Interviewer: The target is a DUF4440 domain-containing protein from Gemmatimonadota: MRALMMASIALTVVAGPLLGQSEALAEAGEVARDAWQRQATAVMMEQATRGIRVQLPGADPSAALSRKQGAALLTEYLSGAVEVETTVRTARVVAAGRGYVELRRRYRVAGTEEIRTETILLGYREEGDRWVLAELRITRN

The starting design is an 85-residue minibinder: DLALLNAAKSPGPNPEWIIYLFDRLAQSLDPDDPLAKEVRAVLAQFLALTDDDGDDEDLYRRYYRRFRRYYRRYRRLRRRRRRRR

Folding the sequences together gives this model.
Amino acid sequence: MRALMMASIALTVVAGPLLGQSEALAEAGEVARDAWQRQATAVMMEQATRGIRVQLPGADPSAALSRKQGAALLTEYLSGAVEVETTVRTARVVAAGRGYVELRRRYRVAGTEEIRTETILLGYREEGDRWVLAELRITRN
Amino acid sequence: DLALLNAAKSPGPNPEWIIYLFDRLAQSLDPDDPLAKEVRAVLAQFLALTDDDGDDEDLYRRYYRRFRRYYRRYRRLRRRRRRRR
């Protein structure tokens, strides 16, 4: 009886903190989704840790970047695109303080009717009571 | 599973990328499948070894290679299921 009760209590305690982390991560993901929809690169980088790594399609991961450097890199990348729709595909807490958000981005190539879709992977770590963005990776198809 | 296929082809390992790859692979499998159990165990090992204090690219490359081996087993499993239909 004591072992069963302890196992039940331990399971409940672990589940409770993870549920709160999941809600907070979903909120961080929505902030990111909105920023990506508006091409608000400074807002995107407000979530970021100093030393964020960014990987654009077809490139190696960047060196560690300041928030300002990351915003500048993404502004250049996003030039020539008209945003159509960005949605959260998933937000998952994998372990305490470790999680990710996938965004699905649809945009039109400016001056054309061509619509493209890409996945934005946002790698998060919890620092203090906040989820901070540590890695951003963009893949096409 | 187009997203997982594209993820498996992408260059460069990072710790957040490794976590993503293993988690997405595990989610693509039957939870009771021995491969899914192995993938989750390896992900747990990786999480225990990683820390915000350092950047261990050799560790990330080693786990990316492990992911690639599991991904190939996953691909073979999917082909067998299709053939049965």
């Amino acid at each position: 009886m004591r072992a069963l009760m302890m196992a039940s209590i331990a399971l409940t305690v672990v589940a409770g903190p993870l549920l709160g982390q999941s809600e907070a991560l979903a909120e961080a993901g929505e902030v990111a989704r909105d920023a990506w929809q508006r091409q608000a690169t400074a807002v995107m980088m407000e979530q970021a840790t100093r030393g964020i790594r960014v990987q654009l399609p077809g490139a190696d991961p960047s060196a560690a970047l300041s928030r300002k450097q990351g915003a500048a890199l993404l502004t250049e990348y996003l030039s020539g695109a008209v945003e159509v729709e960005t949605t959260v595909r998933t937000a998952r807490v994998v372990a305490a303080g470790r999680g990710y958000v996938e965004l699905r981005r649809r945009y039109r190539v400016a001056g054309t009717e061509e619509i493209r879709t890409e996945t934005i992977l946002l790698g998060y770590r919890e620092e203090g009571d906040r989820w901070v963005l540590a890695e951003l990776r963009i893949t096409r198809n | 599973d187009l997203a997982l296929l594209n993820a498996a082809k992408s260059p460069g390992p990072n710790p957040e990328w490794i976590i993503y790859l293993f988690d997405r692979l595990a989610q693509s499998l039957d939870p009771d499948d021995p491969l899914a159990k192995e993938v989750r165990a390896v992900l747990a090992q990786f999480l225990a070894l990683t820390d915000d204090d350092g950047d261990d690219e050799d560790l990330y490359r080693r786990y990316y290679r492990r992911f690639r081996r599991y991904y190939r087993r996953y691909r073979r499993l999917r082909r067998r299921r299709r053939r049965r239909r």

Where do they meet?

Designer: The binder's second helix lies across the target's strands, covering Val94, Tyr100 and Leu121 amid the charged Arg92, Glu102, Arg125 and Glu135. The preceding loop bonds to target Arg137, and the third helix reaches target Arg98. Every structure and binding effect here is computed, not measured.

Interviewer: Binder Pro11 makes a backbone hydrogen bond to target Arg137, Gln27 bonds to target Arg92 and Tyr100, and Leu47 rests on target Ala95 and Arg98. Does p.Pro11Gln/p.Gln27Asp/p.Leu47Trp bind more tightly than the start?

Designer: No, predicted binding is far weaker, with no reliable placement. Tryptophan may be too bulky there, but simultaneous swaps obscure the cause.

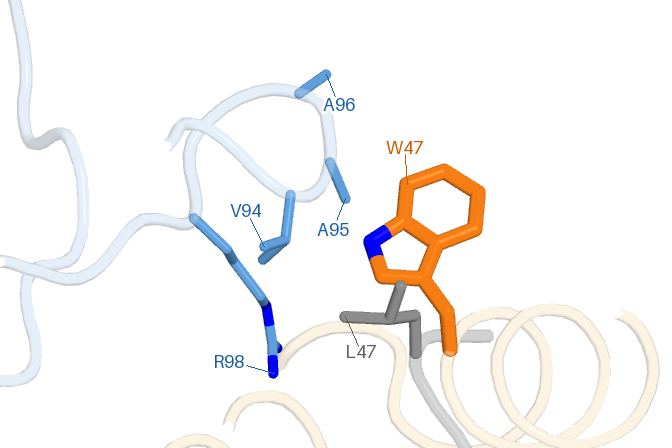
The p.Leu47Trp swap near target Ala95 and Arg98, with the old side chain gray, the new orange and target residues blue. In every panel, a dashed line is a polar contact in that particular model; a bond that most other predictions lack is treated as absent in the text.

Interviewer: In the binder's loop, Ser10 grazes target Arg137 and Thr139, and Asn14 hydrogen-bonds to target Glu135. Is p.Ser10Tyr/p.Asn14Gly likely to hurt?

Designer: No, it is predicted to help, and becomes the running best. Tyr10 and Gly14 make backbone hydrogen bonds to target Arg137 and Glu135, respectively. Glycine's flexibility may let the loop settle, though either swap could be responsible.

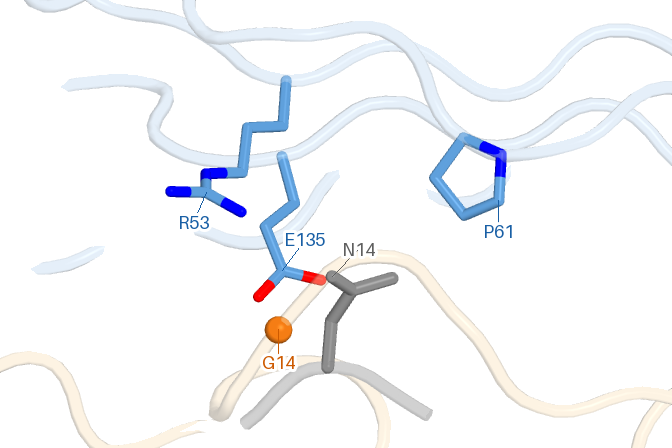
The p.Asn14Gly swap near target Arg53, Pro61 and Glu135.

Interviewer: Binder Tyr20 lies against target Tyr100 and Leu121 and bonds to Glu102. Binder Gln27 holds target Arg92 and Tyr100, while Asp53 skims target Arg125. I claim p.Tyr20Arg/p.Gln27Met/p.Asp53Glu beats the running best. Agree?

Designer: Disagree; modelled binding is worse. Arg20 forms a salt bridge with target Glu102, but Met27 loses the hydrogen bonds and Glu53 finds no lasting contact. The new charge pair apparently cannot cover the losses.

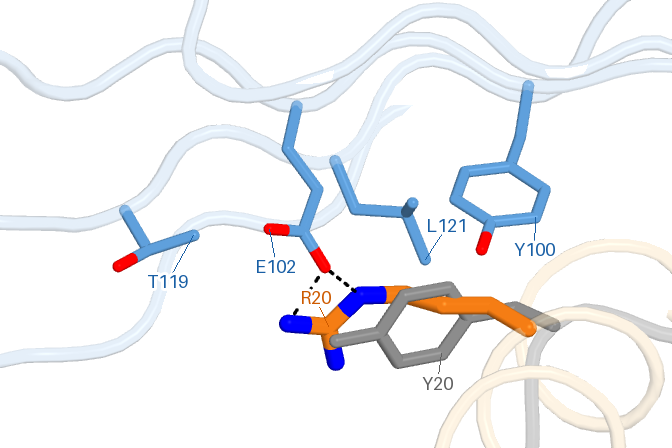
The p.Tyr20Arg swap near target Tyr100, Glu102 and Leu121.

Interviewer: Binder Pro13 touches target Pro61 and Glu135. Binder Asp23 pairs with target Arg92, bonds to Tyr100 and touches Val94. Is p.Pro13Phe/p.Asp23Met a good idea or bad?

Designer: Bad; predicted binding drops sharply, leaving no dependable pose. Methionine cannot replace aspartate's polar bonds, though the loop swap may contribute.

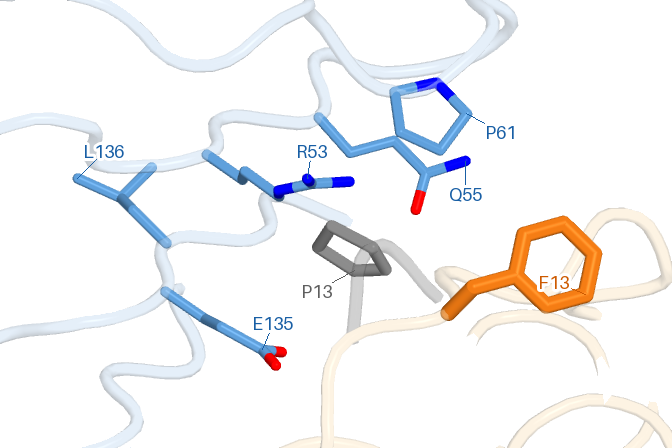
The p.Pro13Phe swap, overlaid on the earlier pose, near target Pro61 and Glu135.

Interviewer: Binder Asn6, in the first helix, brushes target Thr139 through Asn141. Pro11 bonds to target Arg137, and Leu47 covers target Ala95 and Arg98. Would p.Asn6Asp/p.Pro11Leu/p.Leu47Glu be a gain or a loss?

Designer: A large predicted loss, without a trustworthy complex. Putting charge in leucine's packing spot could be costly, but this step doesn't isolate that.

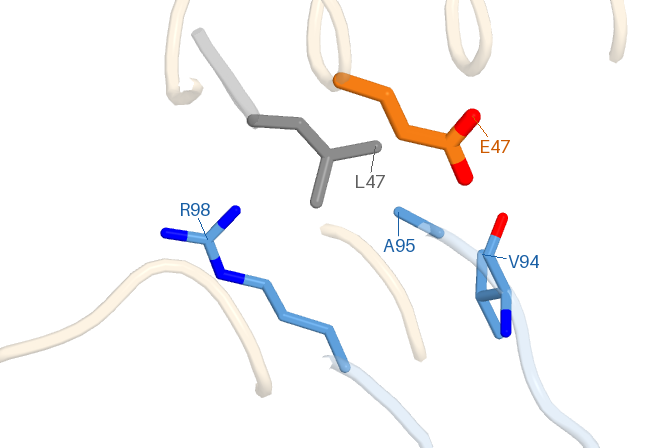
The p.Leu47Glu swap near target Val94, Ala95 and Arg98.

Interviewer: Binder Asp23 bonds to target Arg92 and Tyr100. Does p.Asp23Arg alone weaken or strengthen the grip?

Designer: It greatly weakens the predicted grip, and the binder's placement becomes uncertain. A long, positive side chain facing target Arg92 probably turns attraction into repulsion.

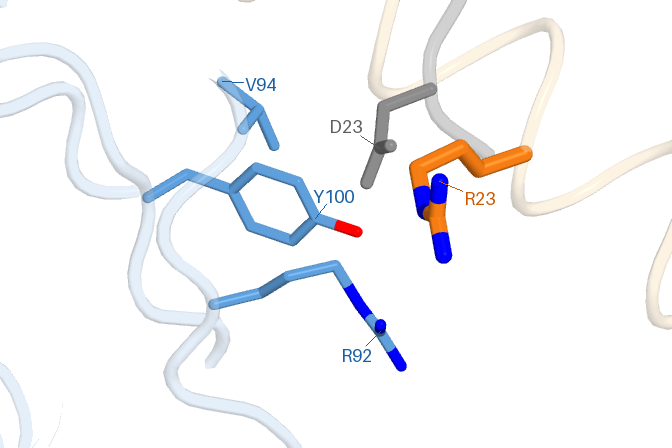
The p.Asp23Arg swap near target Arg92, Val94 and Tyr100.

Interviewer: Binder Asn6 grazes the target's end, Ile19 meets target Val94, and Tyr20 contacts target Tyr100, Glu102 and Leu121. Does p.Asn6Asp/p.Ile19Ala/p.Tyr20Lys bind more tightly than the running best?

Designer: No, computed binding is far weaker, and no convincing pose emerges. Removing both isoleucine's bulk and tyrosine's ring plausibly strips away central packing.

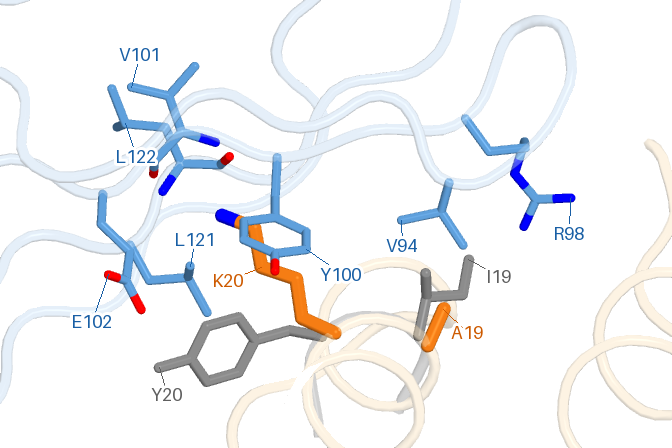
The p.Ile19Ala/p.Tyr20Lys swaps, overlaid on the earlier pose, near target Val94, Tyr100 and Leu121.

Interviewer: Binder Pro11 has that backbone bond to target Arg137. Could you tell me whether p.Pro11Tyr is likely to hurt?

Designer: No, predicted binding stays about the same, so the running best keeps proline. Tyr11 only brushes target Gln55, Pro61 and Arg137, suggesting the lost bond is dispensable.

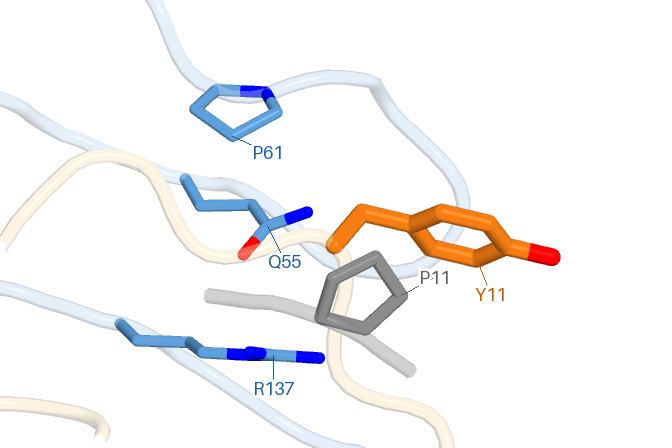
The p.Pro11Tyr swap near target Gln55, Pro61 and Arg137.

Interviewer: Binder Glu16 touches target Gly123 and pairs with Arg125, but sits near the target's negative Glu135, making a backbone bond to it. My claim is that p.Glu16Lys binds better. Agree?

Designer: Disagree; it is predicted to bind far worse. Lys16 keeps the backbone bond and touches target Tyr124, but loses the salt bridge. Pairing with target Arg125 seems to outweigh the nearby like charge.

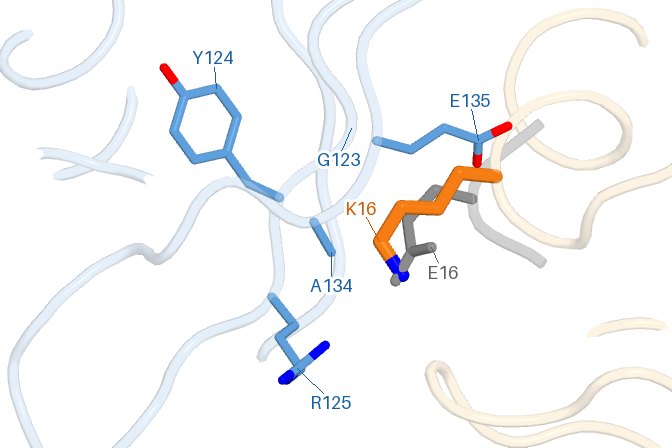
The p.Glu16Lys swap near target Tyr124, Arg125 and Glu135.

Interviewer: Binder Trp17 leans on target Leu121 and Arg137, with a backbone bond to Glu135. Binder Tyr20 and Asp23 engage target Glu102, Tyr100 and Arg92. Good idea or bad: p.Trp17Gln/p.Tyr20Met/p.Asp23Tyr?

Designer: Bad; expected binding falls steeply, with no credible pose. The helix probably surrenders too much packing and polar bonding at once.

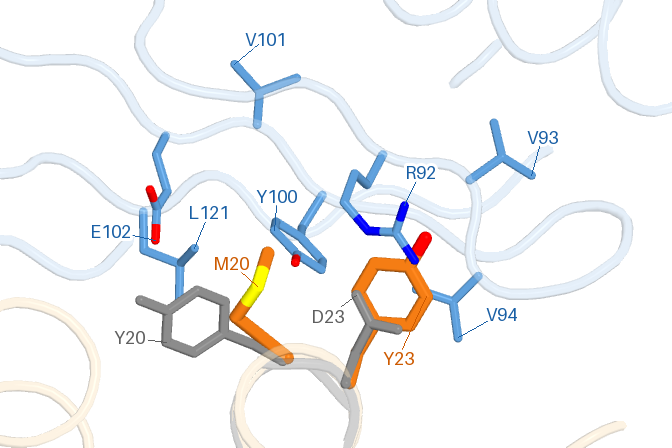
The p.Tyr20Met/p.Asp23Tyr swaps, overlaid on the earlier pose, near target Arg92, Tyr100 and Glu102.

Interviewer: Binder Pro11 bonds to target Arg137, Glu16 to target Arg125, and Gln27 to target Arg92 and Tyr100. Is p.Pro11Tyr/p.Glu16Asn/p.Gln27Asp a gain or a loss?

Designer: A predicted loss. Asp27 gains a salt bridge to target Arg92 but releases Tyr100, and neutral Asn16 loses its bridge. Tyr11, making little contact, was tolerated alone, so the helix swaps are likelier causes.

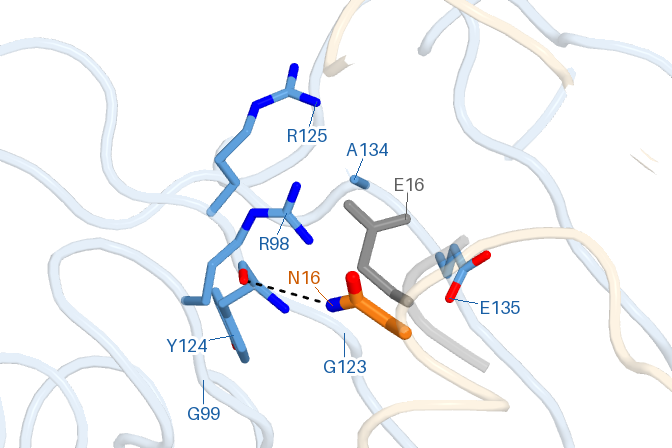
The p.Glu16Asn swap near target Gly123, Arg125 and Glu135.

Interviewer: Binder Glu16 pairs with target Arg125, and Ile19 sits on target Val94. Does p.Glu16Arg/p.Ile19Phe weaken or strengthen the grip?

Designer: It weakens the modelled grip severely. Phe19 reaches target Tyr100 and Arg16 pairs with target Glu135, but binder Gly14 and Trp17 lose their backbone bonds there. As with lysine, positive charge beside target Arg125 looks unfavorable, though phenylalanine may share the blame.

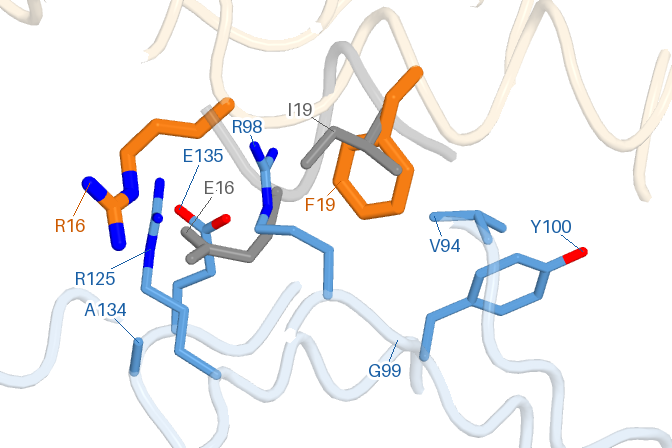
The p.Glu16Arg/p.Ile19Phe swaps near target Val94, Tyr100, Arg125 and Glu135.

Interviewer: Binder Gly14 has a backbone bond to target Glu135. Does p.Gly14Ala bind more tightly than the running best?

Designer: No, predicted binding is weaker. Ala14 loses the bond and scarcely reaches that glutamate. Even a methyl group may hinder the loop shape needed.

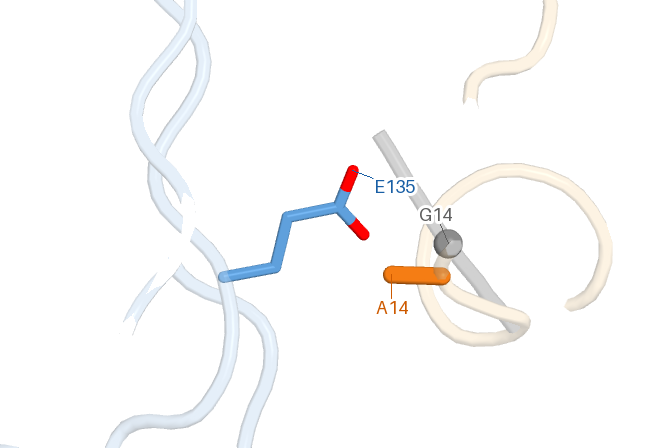
The p.Gly14Ala swap near target Glu135.

Interviewer: Binder Pro13 contacts target Pro61 and Glu135, Trp17 covers target Leu121 and Arg137, and Asp23 bonds to target Arg92 and Tyr100. Is p.Pro13Tyr/p.Trp17Glu/p.Asp23Tyr likely to hurt?

Designer: Yes, it is predicted to hurt badly, leaving the pose unresolved. Losing Asp23 fits earlier setbacks, although this step cannot apportion the damage.

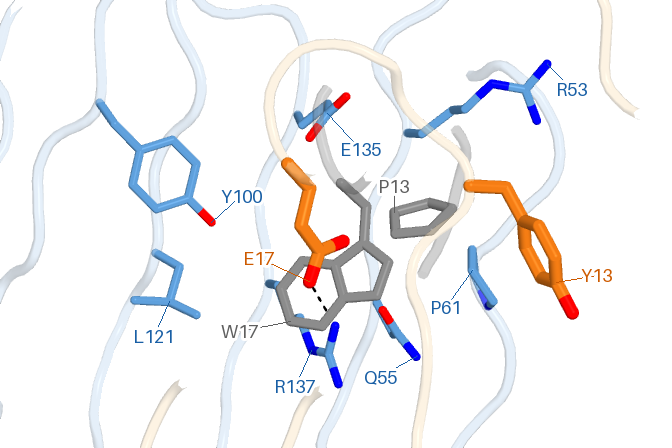
The p.Pro13Tyr/p.Trp17Glu swaps near target Pro61, Leu121, Glu135 and Arg137.

Interviewer: Binder Gly12 now only skims target Gln55, Pro61 and Arg137, while Asp23 holds target Arg92 and Tyr100. Suppose I claim p.Gly12Asn/p.Asp23Glu is a better binder?

Designer: I disagree; computed binding is far worse. Glu23 keeps the salt bridge but loses the hydrogen bond to target Tyr100. Asn12 has no stable contact, and binder Gly14 loses its backbone bond. The longer acid, a disturbed loop, or both could explain it.

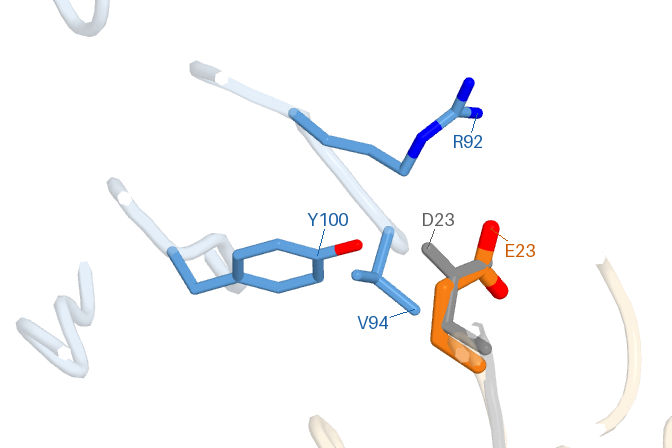
The p.Asp23Glu swap near target Arg92, Val94 and Tyr100.

Interviewer: Binder Tyr10 makes a backbone bond to target Arg137. How about p.Tyr10Gln, good idea or bad?

Designer: Good; predicted affinity rises, making this the running best. Gln10 keeps that bond, while binder Pro13 gains contact with target Arg137 and binder Glu16 pairs with target Arg98. Glutamine's own contacts don't explain the improvement.

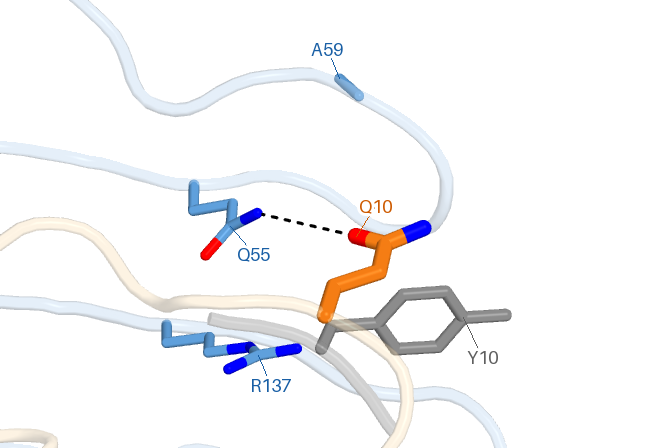
The p.Tyr10Gln swap near target Gln55, Ala59 and Arg137.

Interviewer: In the binder's first helix, Ala3 hardly reaches target Glu102 and Thr119, and Ala7 grazes target Arg137. Binder Trp17 covers target Leu121 and Arg137. Would p.Ala3Val/p.Ala7Met/p.Trp17Thr be a gain or a loss?

Designer: A predicted gain, and all three carry forward. Val3 meets target Thr119, and Met7 spreads across target Thr119, Leu121, Arg137 and Thr139. Thr17 keeps tryptophan's partners and adds a hydrogen bond to target Glu135. Smaller threonine may make room for methionine, but no swap earns separate credit.

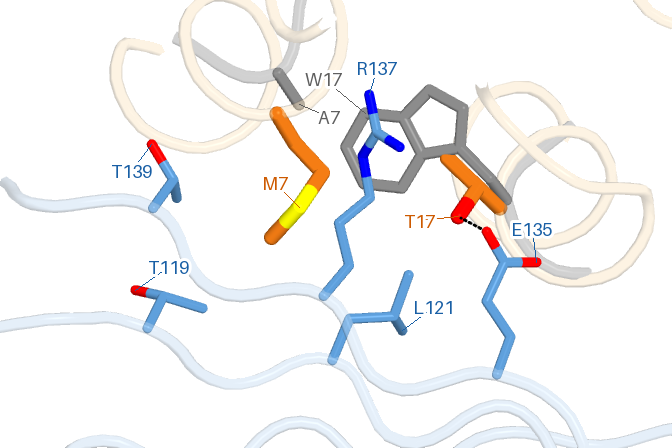
The p.Ala7Met/p.Trp17Thr swaps near target Thr119, Leu121, Glu135 and Arg137.

Interviewer: Binder Gln10 now touches target Gln55 and Thr139 and bonds to Arg137 and the Ile138 backbone. Binder Tyr20 and Asp23 still engage target Glu102, Tyr100 and Arg92. Does p.Gln10Phe/p.Tyr20His/p.Asp23Phe weaken or strengthen the grip?

Designer: It weakens the predicted grip drastically, with no clear pose. The phenylalanines cannot supply side-chain hydrogen bonds or a salt bridge, which probably contributes.

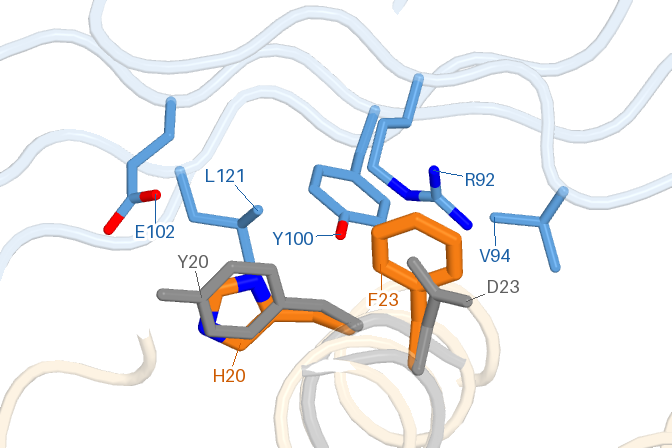
The p.Tyr20His/p.Asp23Phe swaps, overlaid on the earlier pose, near target Arg92, Tyr100 and Glu102.

Interviewer: Which design is best overall?

Designer: The one carrying p.Ala3Val/p.Ala7Met/p.Ser10Gln/p.Asn14Gly/p.Trp17Thr, which has a confidently modelled interface and is predicted to bind far better than the start: DLVLLNMAKQPGPGPETIIYLFDRLAQSLDPDDPLAKEVRAVLAQFLALTDDDGDDEDLYRRYYRRFRRYYRRYRRLRRRRRRRR

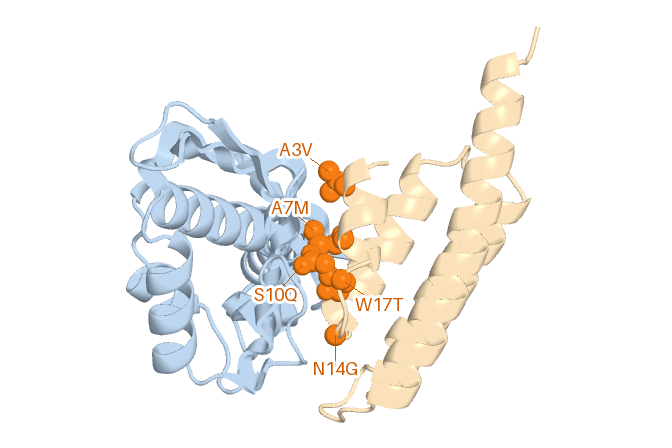
The final complex, with the target pale blue, the binder pale orange and side chains that differ from the start as orange spheres.

Interviewer: What does this target want from a binder?

Designer: The predictions favor acids facing its arginines: binder Glu16 at target Arg125, and binder Asp23 at target Arg92 and Tyr100. Single swaps also favor glycine over alanine at binder position 14 and glutamine over tyrosine at 10, while 11 tolerates tyrosine.

Combined swaps give less certain support to the rest. The binder's hydrophobic Val3 and Met7, with a small, polar Thr17, suit the patch around target Thr119, Leu121 and Glu135. Binder Ile19 and Leu47 supply nonpolar packing around target Val94 and Ala95, while aromatic Tyr20 and polar Gln27 hydrogen-bond to target Glu102 and Arg92, respectively. Above all, the predictions favor avoiding positive charge at binder positions 16 and 23, and keeping Asp23, since every variant replacing it fares far worse.